# Mutating a minibinder against ExbD/TolR

The target is the biopolymer transport protein ExbD/TolR from Nannocystis.

Target sequence: MLAGMPRPRALLLGLWLPLLACDSKAVEAQTAHIQALEGRLQRVEAEAAALTARVKLLEDERLRQPPPQPPAGAAANIVVEVTADGLRVGDETVDLDRFQALLRERLVARPDLSLHVKADTSVEYARVIEVMDRAKAAGVAKIAMVADPALKR

Starting binder sequence: PPPRIVRIEIERIVDGRTYRETRDVEVGGTIVIPLNPEDDNYYLIVENYRPRNVGEVDFEFPMLGVTVRIRVIEA

Folding the sequences together gives this model.
């Protein structure tokens, strides 16, 4: 049943050719975008895998070396003792606000300052975490938790 | 008298990932453990380590998403 669409359909031929070409070009463009996105995803995945492998390699190398030493000079450390009565830095008893201010003052002189947190056996870990959070808010980069497992029951 | 050395396994659970290492440590000594292998800023310092009293010791740091377990590996 091929009803003739003779020569008067030349204008219609031109009309549907753009429609057909437009549909074909839209599919090709969308396919090209999908393929480009797939390539970018593969590159991101490869980069993530490479970074993961690098981290694992560095971790393995670190684990086979002697454990990292405390920062050289030891005097770069600030020790805070967490007690039921509050926080003690050296011979001074401070609250959390003064503790944070003291750390900010010390960080001006020593930006690489390490904080060692020692807790009384009667102090909850939640209190110690609060001290760590305040030290992090003050800008302390390195925080060491000092624990005695013989006292943990 | 010579220091007594024991072998321990240190297991770190960081955001659901488990990292294990083995060390030889001195009884009553100090163990320095980075909390996160990807972040050198936080350390656990375990003082007066005594394996006879503790088979497994857990330290939890919820704000960091880290748990550290220490246990003695007995031959």
């Amino acid at each position: 049943m091929l009803a003739g669409m003779p020569r008067p359909r030349a204008l219609l031929l031109g009309l549907w050719l753009p429609l057909l070409a437009c549909d074909s070009k839209a599919v090709e463009a969308q396919t090209a975008h999908i393929q480009a996105l797939e390539g970018r995803l593969q590159r991101v995945e490869a980069e993530a895998a490479a970074l993961t492998a690098r981290v694992k390699l560095l971790e393995d190398e670190r684990l086979r070396q002697p454990p990292p030493q405390p920062p050289a000079g030891a005097a770069a450390n600030i020790v805070v003792e967490v007690t039921a009565d509050g926080l003690r830095v050296g011979d001074e008893t401070v609250d959390l606000d003064r503790f944070q201010a003291l750390l900010r003052e010390r960080l001006v002189a020593r930006p690489d300052l390490s904080l060692h947190v020692k807790a009384d056996t009667s102090v909850e870990y939640a209190r110690v975490i609060e001290v760590m959070d305040r030290a992090k808010a003050a800008g302390v980069a390195k925080i060491a938790m000092v624990a005695d497992p013989a006292l943990k029951r | 008298p010579p220091p007594r050395i024991v072998r321990i396994e240190i297991e770190r659970i960081v955001d659901g990932r488990t990292y294990r290492e083995t060390r030889d440590v001195e009884v009553g000594g100090t163990i320095v453990i980075p909390l996160n292998p990807e972040d050198d800023n936080y350390y656990l310092i375990v003082e007066n380590y005594r394996p006879r009293n503790v088979g497994e010791v857990d330290f939890e740091f919820p704000m960091l998403g880290v748990t550290v377990r220490i246990r003695v590996i007995e031959a």

All structures and binding changes are computational predictions, unconfirmed by measurement.

## Step 1: Asn41Asp/Leu64Phe

With Asn41Asp/Leu64Phe, predicted affinity rises, and this design becomes the baseline. Both mutations lie in binder loops. Asp41 keeps the backbone hydrogen bond to target Ile143, and its negative charge adds a salt bridge to target Lys136. The larger Phe64 rests against target Met132, which leucine only grazed. Either change could explain the gain.

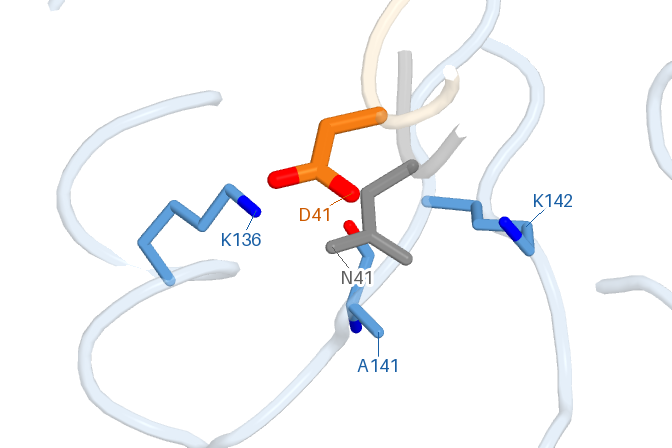
Asn41Asp, with the old side chain in gray, the new one in orange, and target Lys136, Ala141 and Lys142 in blue. In every panel, a dashed line is a polar contact in that particular model; some don't hold up in repeat predictions, and the text doesn't count them.

## Step 2: Val46Thr/Phe59Glu

Val46Thr/Phe59Glu is a far poorer predicted binder and is dropped. In the baseline, these strand residues meet target Pro149 and Ala147, respectively. The variant cannot be placed reliably on the target, perhaps because a hydroxyl and a carboxylate suit this nonpolar patch poorly.

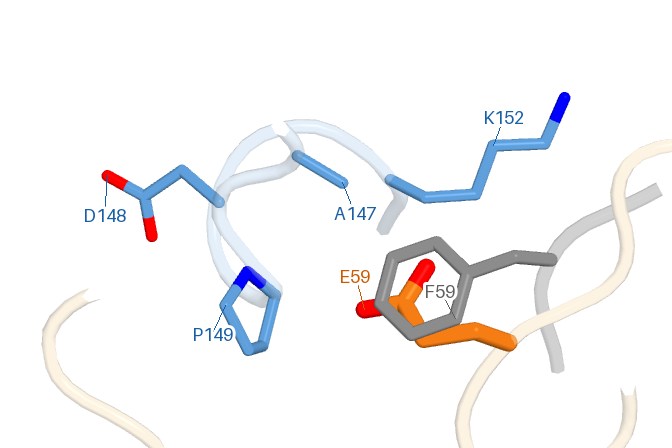
Phe59Glu, with target Ala147, Asp148, Pro149 and Lys152.

## Step 3: Arg12Thr/Thr22Val

Predicted affinity rises with Arg12Thr/Thr22Val, and both mutations are kept. Binder position 12, on the first strand, has no lasting target contact before or after. On the second strand, exchanging threonine's hydroxyl for a methyl gives Val22 a new hydrophobic contact with target Leu63. This may outweigh a lost salt bridge between binder Glu47 and target Lys118, though Thr12 could also contribute.

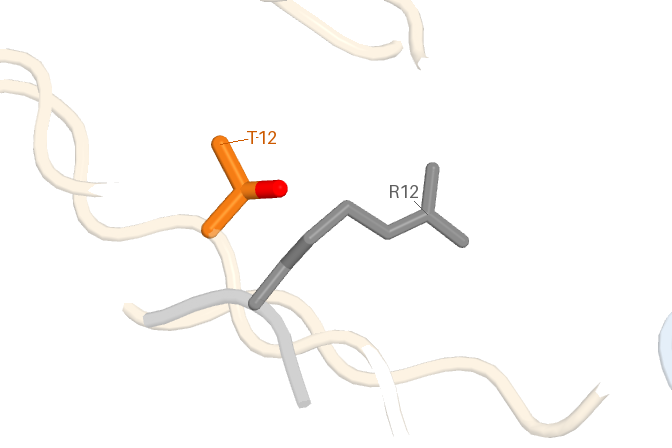
Arg12Thr, with no target residue near enough to draw.

## Step 4: Val57Glu/Met63Gln

Val57Glu/Met63Gln is a better predicted binder and becomes the baseline. Binder position 57, on the fifth strand, gives up a marginal contact with target Pro149. In the following loop, Met63 lay against target Tyr125 and Ile129. Gln63 instead meets target Ala119, Asp120, Thr121 and Val123, hydrogen-bonding to the Ala119 backbone, a plausible fit for a polar amide.

The binder also shifts: its Phe61 moves from target Met145 to Ala147, taking over from its Phe59, and its Pro62 reaches target Thr121.

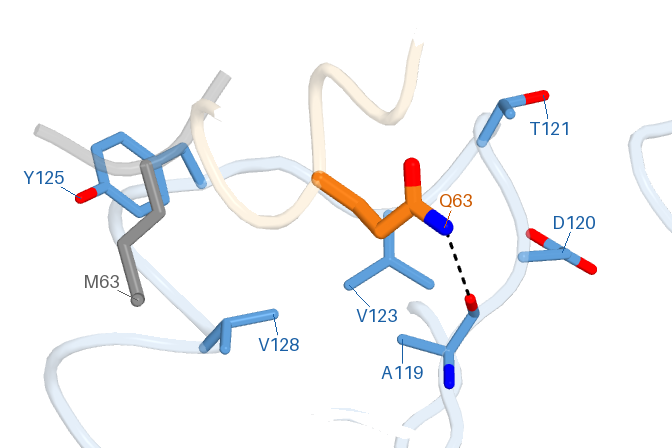
Met63Gln, with the old binder laid onto the new pose, beside target Ala119, Asp120, Thr121, Val123 and Tyr125.

## Step 5: Leu44Val/Ile45Val

Leu44Val/Ile45Val makes predicted affinity fall sharply, so the baseline stands. Both residues belong to the binder's fourth strand, which pairs with a target strand. Val44 scarcely reaches leucine's partner, target Met145. Val45 keeps its backbone hydrogen bonds but loses isoleucine's contacts with target Pro70, Ala144 and Val146. Strand pairing apparently needs support from sufficiently long side chains.

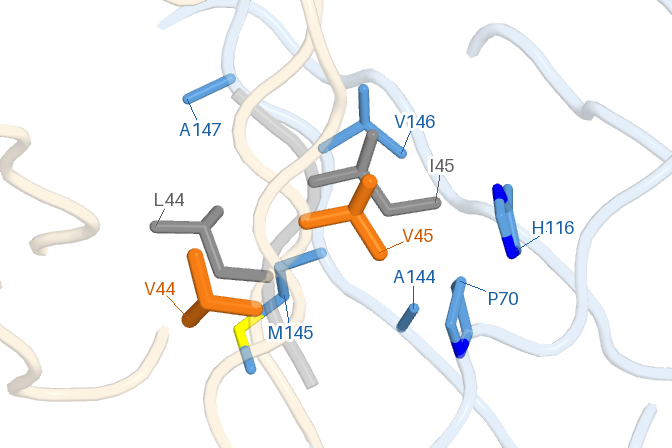
Leu44Val/Ile45Val, with target Pro70, His116, Ala144, Met145, Val146 and Ala147.

## Step 6: Tyr42Ile/Pro62Leu

Tyr42Ile/Pro62Leu gives a much poorer predicted binder and is set aside. On the fourth strand, the Tyr42 ring lay against target Met132, whereas isoleucine only brushes target Lys136, Ile143 and Met145. Binder Leu62 loses proline's contact with target Thr121, and neighboring Gln63 loses its hydrogen bond. Both aromatic bulk and loop rigidity may matter.

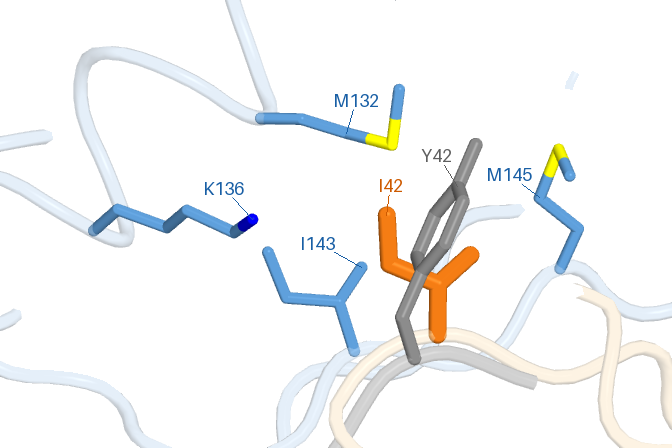
Tyr42Ile, with target Met132, Lys136, Ile143 and Met145.

## Step 7: Gly65Asp

Predicted affinity falls steeply with Gly65Asp, which is discarded. Gly65, on the binder's sixth strand, skimmed target Tyr125; aspartate finds no stable partner. The binder shifts, separating its Leu44 from target Met145 and its Phe61 from target Ala147. Glycine's small size or backbone freedom may let the adjoining loop settle.

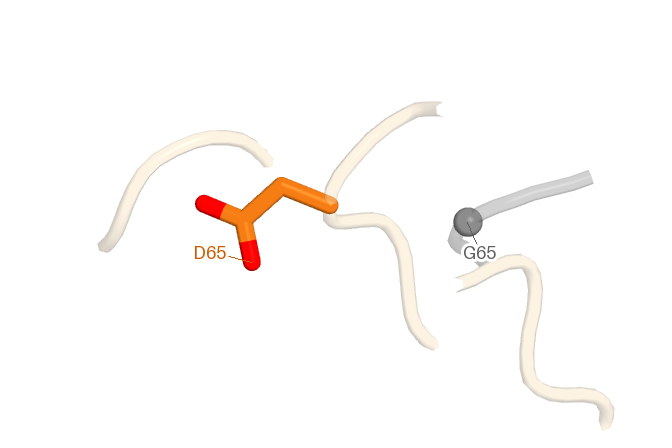
Gly65Asp, with the old binder laid onto the new pose and no target residue near enough to draw.

## Step 8: Val46Asp/Phe64Leu

Val46Asp/Phe64Leu is a far poorer predicted binder and is not kept. Baseline Phe64 nestles among target Ala119, Val128, Met145 and Val146; leucine meets target Ile129 instead, in a shifted pose. Binder position 46 moves from target Pro149 to Ala147. Losing the ring and placing a charge against nonpolar surface could both be costly.

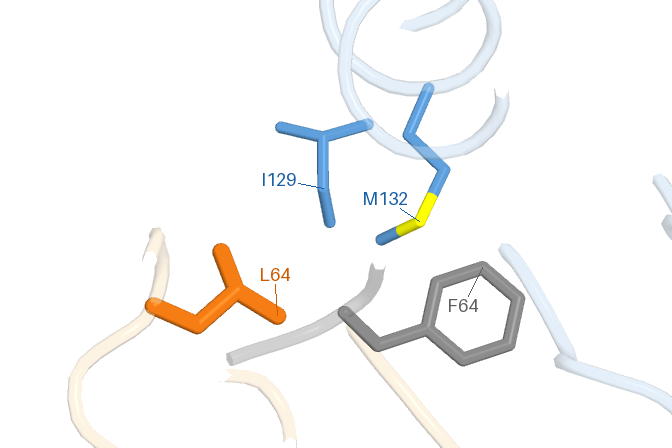
Phe64Leu, with the old binder laid onto the new pose, beside target Ile129 and Met132.

## Step 9: Phe61Ile

With Phe61Ile, predicted affinity falls, and phenylalanine stays. On the fifth strand, isoleucine only grazes target Ala147, where the ring sat closely. Binder Pro62 and Gln63 lose target Thr121 and Val123, respectively, suggesting that the ring also positions their loop. A baseline salt bridge from binder Asp41 to target Lys142 disappears too.

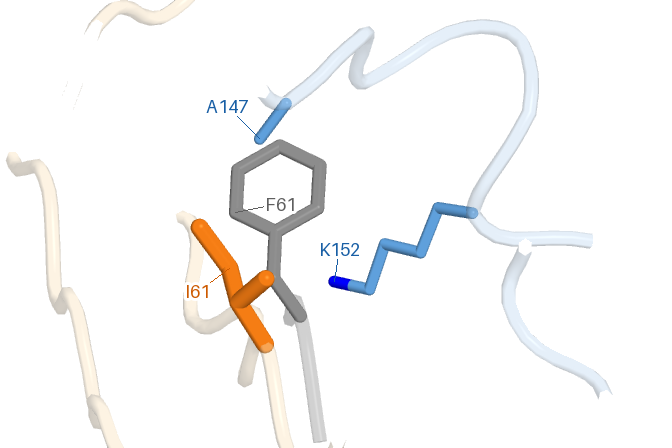
Phe61Ile, with target Ala147 and Lys152.

## Step 10: Val22Thr/Gln63Gly

Val22Thr/Gln63Gly brings a large fall in predicted affinity and is dropped. Binder Thr22 gives up the hydrophobic contact with target Leu63. Binder Gly63, lacking a side chain, loses glutamine's hold around target Ala119 and merely skims target Tyr125 and Ile129 as the pose shifts. Either loss could be responsible.

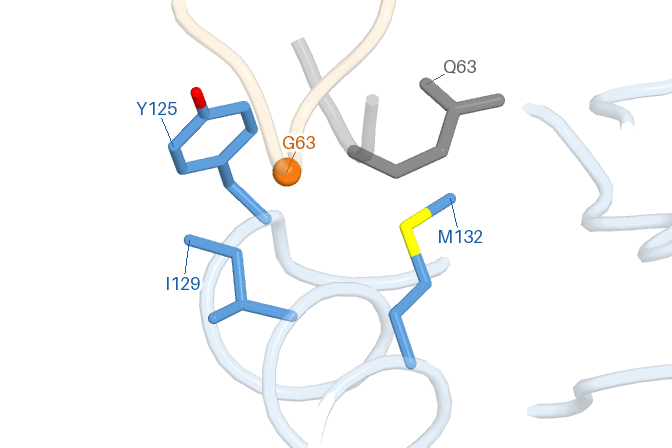
Gln63Gly, with the old binder laid onto the new pose, beside target Tyr125, Ile129 and Met132.

## Step 11: Gln63Trp/Phe64Ala

Gln63Trp/Phe64Ala is a much poorer predicted binder, leaving the baseline unchanged. No dependable bound structure emerges. Tryptophan may be too bulky where glutamine bonded to target Ala119, and alanine is probably too small to replace the ring beside target Val128 and Met145.

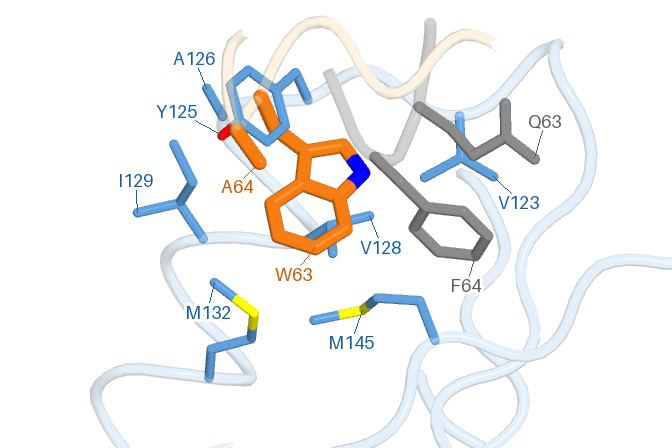
Gln63Trp/Phe64Ala laid onto the earlier pose, with target residues including Val123, Tyr125, Val128 and Met145.

## Step 12: Asp58Thr

Predicted affinity rises greatly with Asp58Thr, which joins the baseline. On the fifth strand, aspartate lightly touched target Lys152, while threonine has no persistent partner. Elsewhere, binder Asp40 gains a salt bridge to target Lys142, and binder Asp41 leaves target Ala141 and Lys142 to pair with Lys136 again. The benefit may be indirect, since local contacts do not explain it.

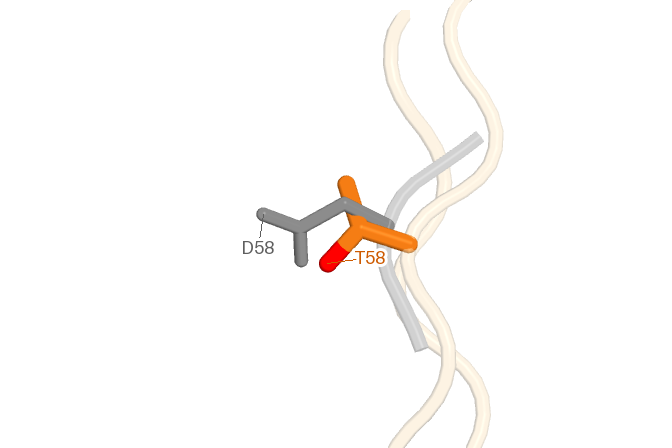
Asp58Thr, with no target residue near enough to draw.

## Step 13: Val54Asn

Val54Asn is a far poorer predicted binder and is discarded. Neither side chain at this loop position consistently reaches the target. Binder Val32 loses contact with target Pro70, but the size of the fall remains unexplained.

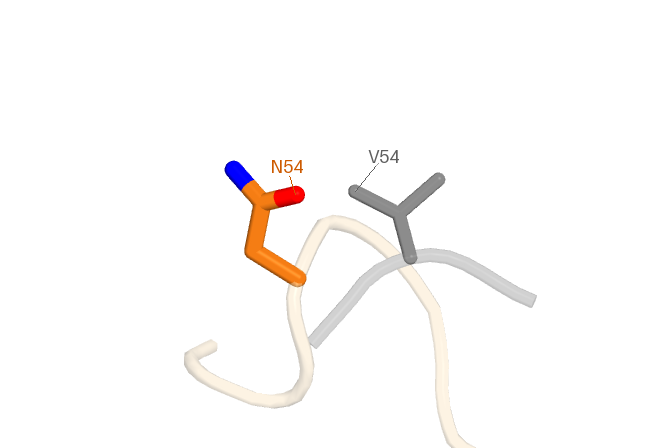
Val54Asn, with no target residue within drawing range.

## Step 14: Ile8Val/Glu60Val

Ile8Val/Glu60Val leaves predicted affinity essentially unchanged, and the baseline is retained. Binder position 8, on the first strand, stays out of the interface. Position 60, on the fifth, grazes target Thr121 whether charged or nonpolar, consistent with a peripheral role.

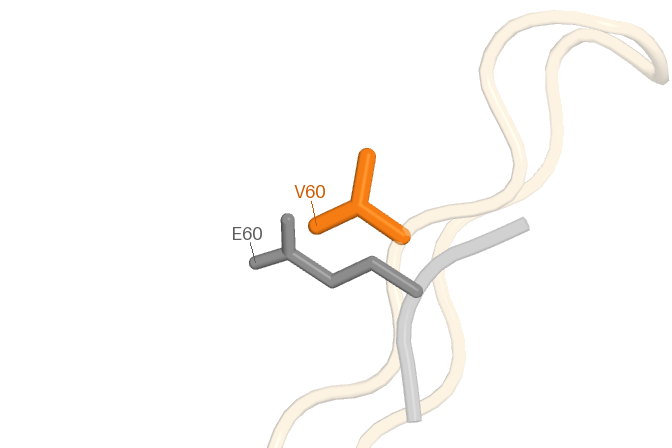
Glu60Val, with no target residue close enough to show.

## Step 15: Asp41Ile/Gly65Tyr

With Asp41Ile/Gly65Tyr, predicted affinity falls sharply, and neither mutation is kept. Uncharged Ile41 preserves the backbone hydrogen bond to target Ile143 but loses the salt bridge to target Lys136. Binder Tyr65 loses glycine's slight contact with target Tyr125, and the pose shifts. Since replacing glycine alone was costly in step 7, the missing salt bridge may not be the whole cause.

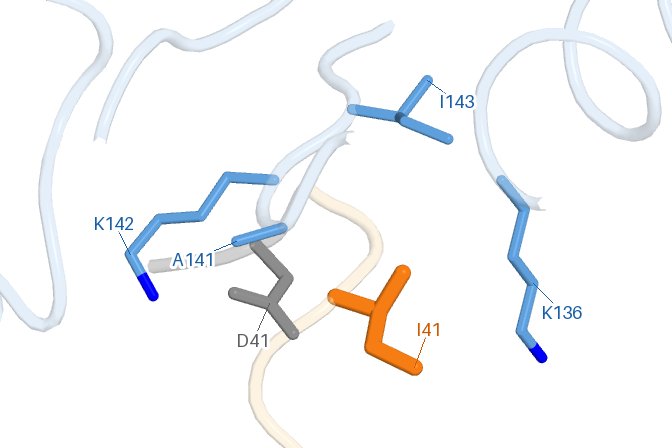
Asp41Ile, with target Lys136, Ala141, Lys142 and Ile143.

## Step 16: Val22Trp/Asp41Lys

Val22Trp/Asp41Lys yields a much poorer predicted binder and is set aside. Bulky Trp22 trades valine's contact with target Leu63 for a glancing one with target Arg62. Binder Lys41 keeps the backbone hydrogen bond but loses the salt bridge, and the pose shifts. Poor fit and repulsion from target Lys136 and Lys142 are both plausible causes.

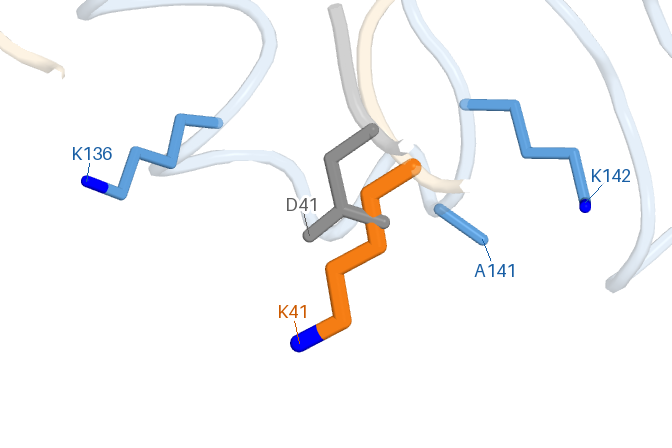
Asp41Lys, with target Lys136, Ala141 and Lys142.

## Step 17: Val32Leu/Phe64Met

Predicted affinity falls steeply with Val32Leu/Phe64Met, which is dropped. In the baseline, third-strand Val32 meets target Pro70, and binder Phe64 occupies the site around target Val128 and Met145. The variant has no reliable placement. Both replacements are hydrophobic, so shape probably matters at one or both positions.

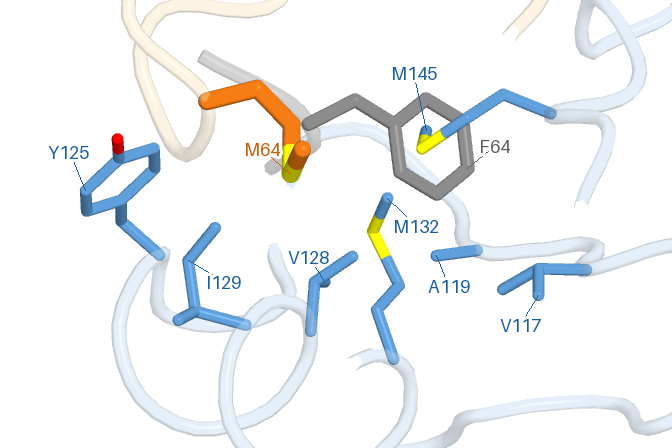
Phe64Met, with target residues including Ala119, Val128, Met132 and Met145.

## The final design

The best design is the baseline from step 12, a far better predicted binder than the start. It carries Arg12Thr/Thr22Val/Asn41Asp/Val57Glu/Asp58Thr/Met63Gln/Leu64Phe.

Final sequence: PPPRIVRIEIETIVDGRTYREVRDVEVGGTIVIPLNPEDDDYYLIVENYRPRNVGEETFEFPQFGVTVRIRVIEA

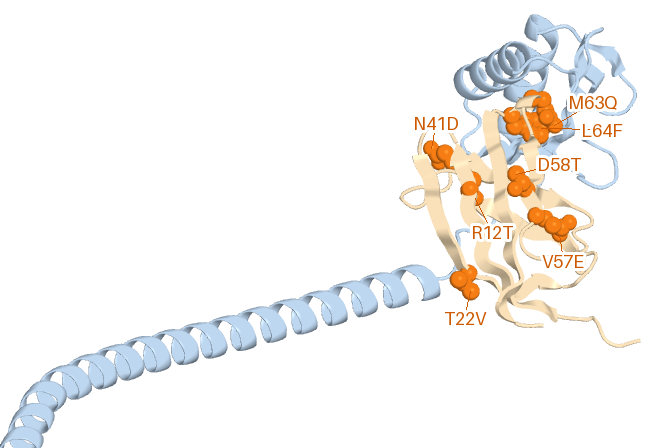
The final complex, with the target in pale blue, the binder in pale orange, and side chains that differ from the start as orange spheres.

## What this target wants from a binder

The predictions favor pairing the backbone of binder residues 41 to 47 with target Ile143, Met145 and Ala147. Substantial side chains support this pairing: aromatic Tyr42 and Tyr43, then hydrophobic Leu44, Ile45 and Val46. At one end, the binder's acidic Asp40 and Asp41 complement target Lys142 and Lys136.

They also favor a closely fitted binder segment from 61 to 65: an aromatic ring against target Ala147, proline against target Thr121, glutamine bonded to the target Ala119 backbone, phenylalanine beside target Val128 and Met145, and then glycine. Compact valines at binder positions 22 and 32 meet target Leu63 and Pro70.

Single mutations support binder Phe61 and Gly65, along with Thr58 and Val54, whose value direct contacts do not explain. The other preferences rest on paired mutations or modelled contacts alone. With that caution, the predictions argue against shortening the pairing strand's hydrophobic side chains, putting polar groups at binder positions 46 and 59, removing or reversing the charge at 41, enlarging 22 or 65, and replacing the interface's aromatic rings.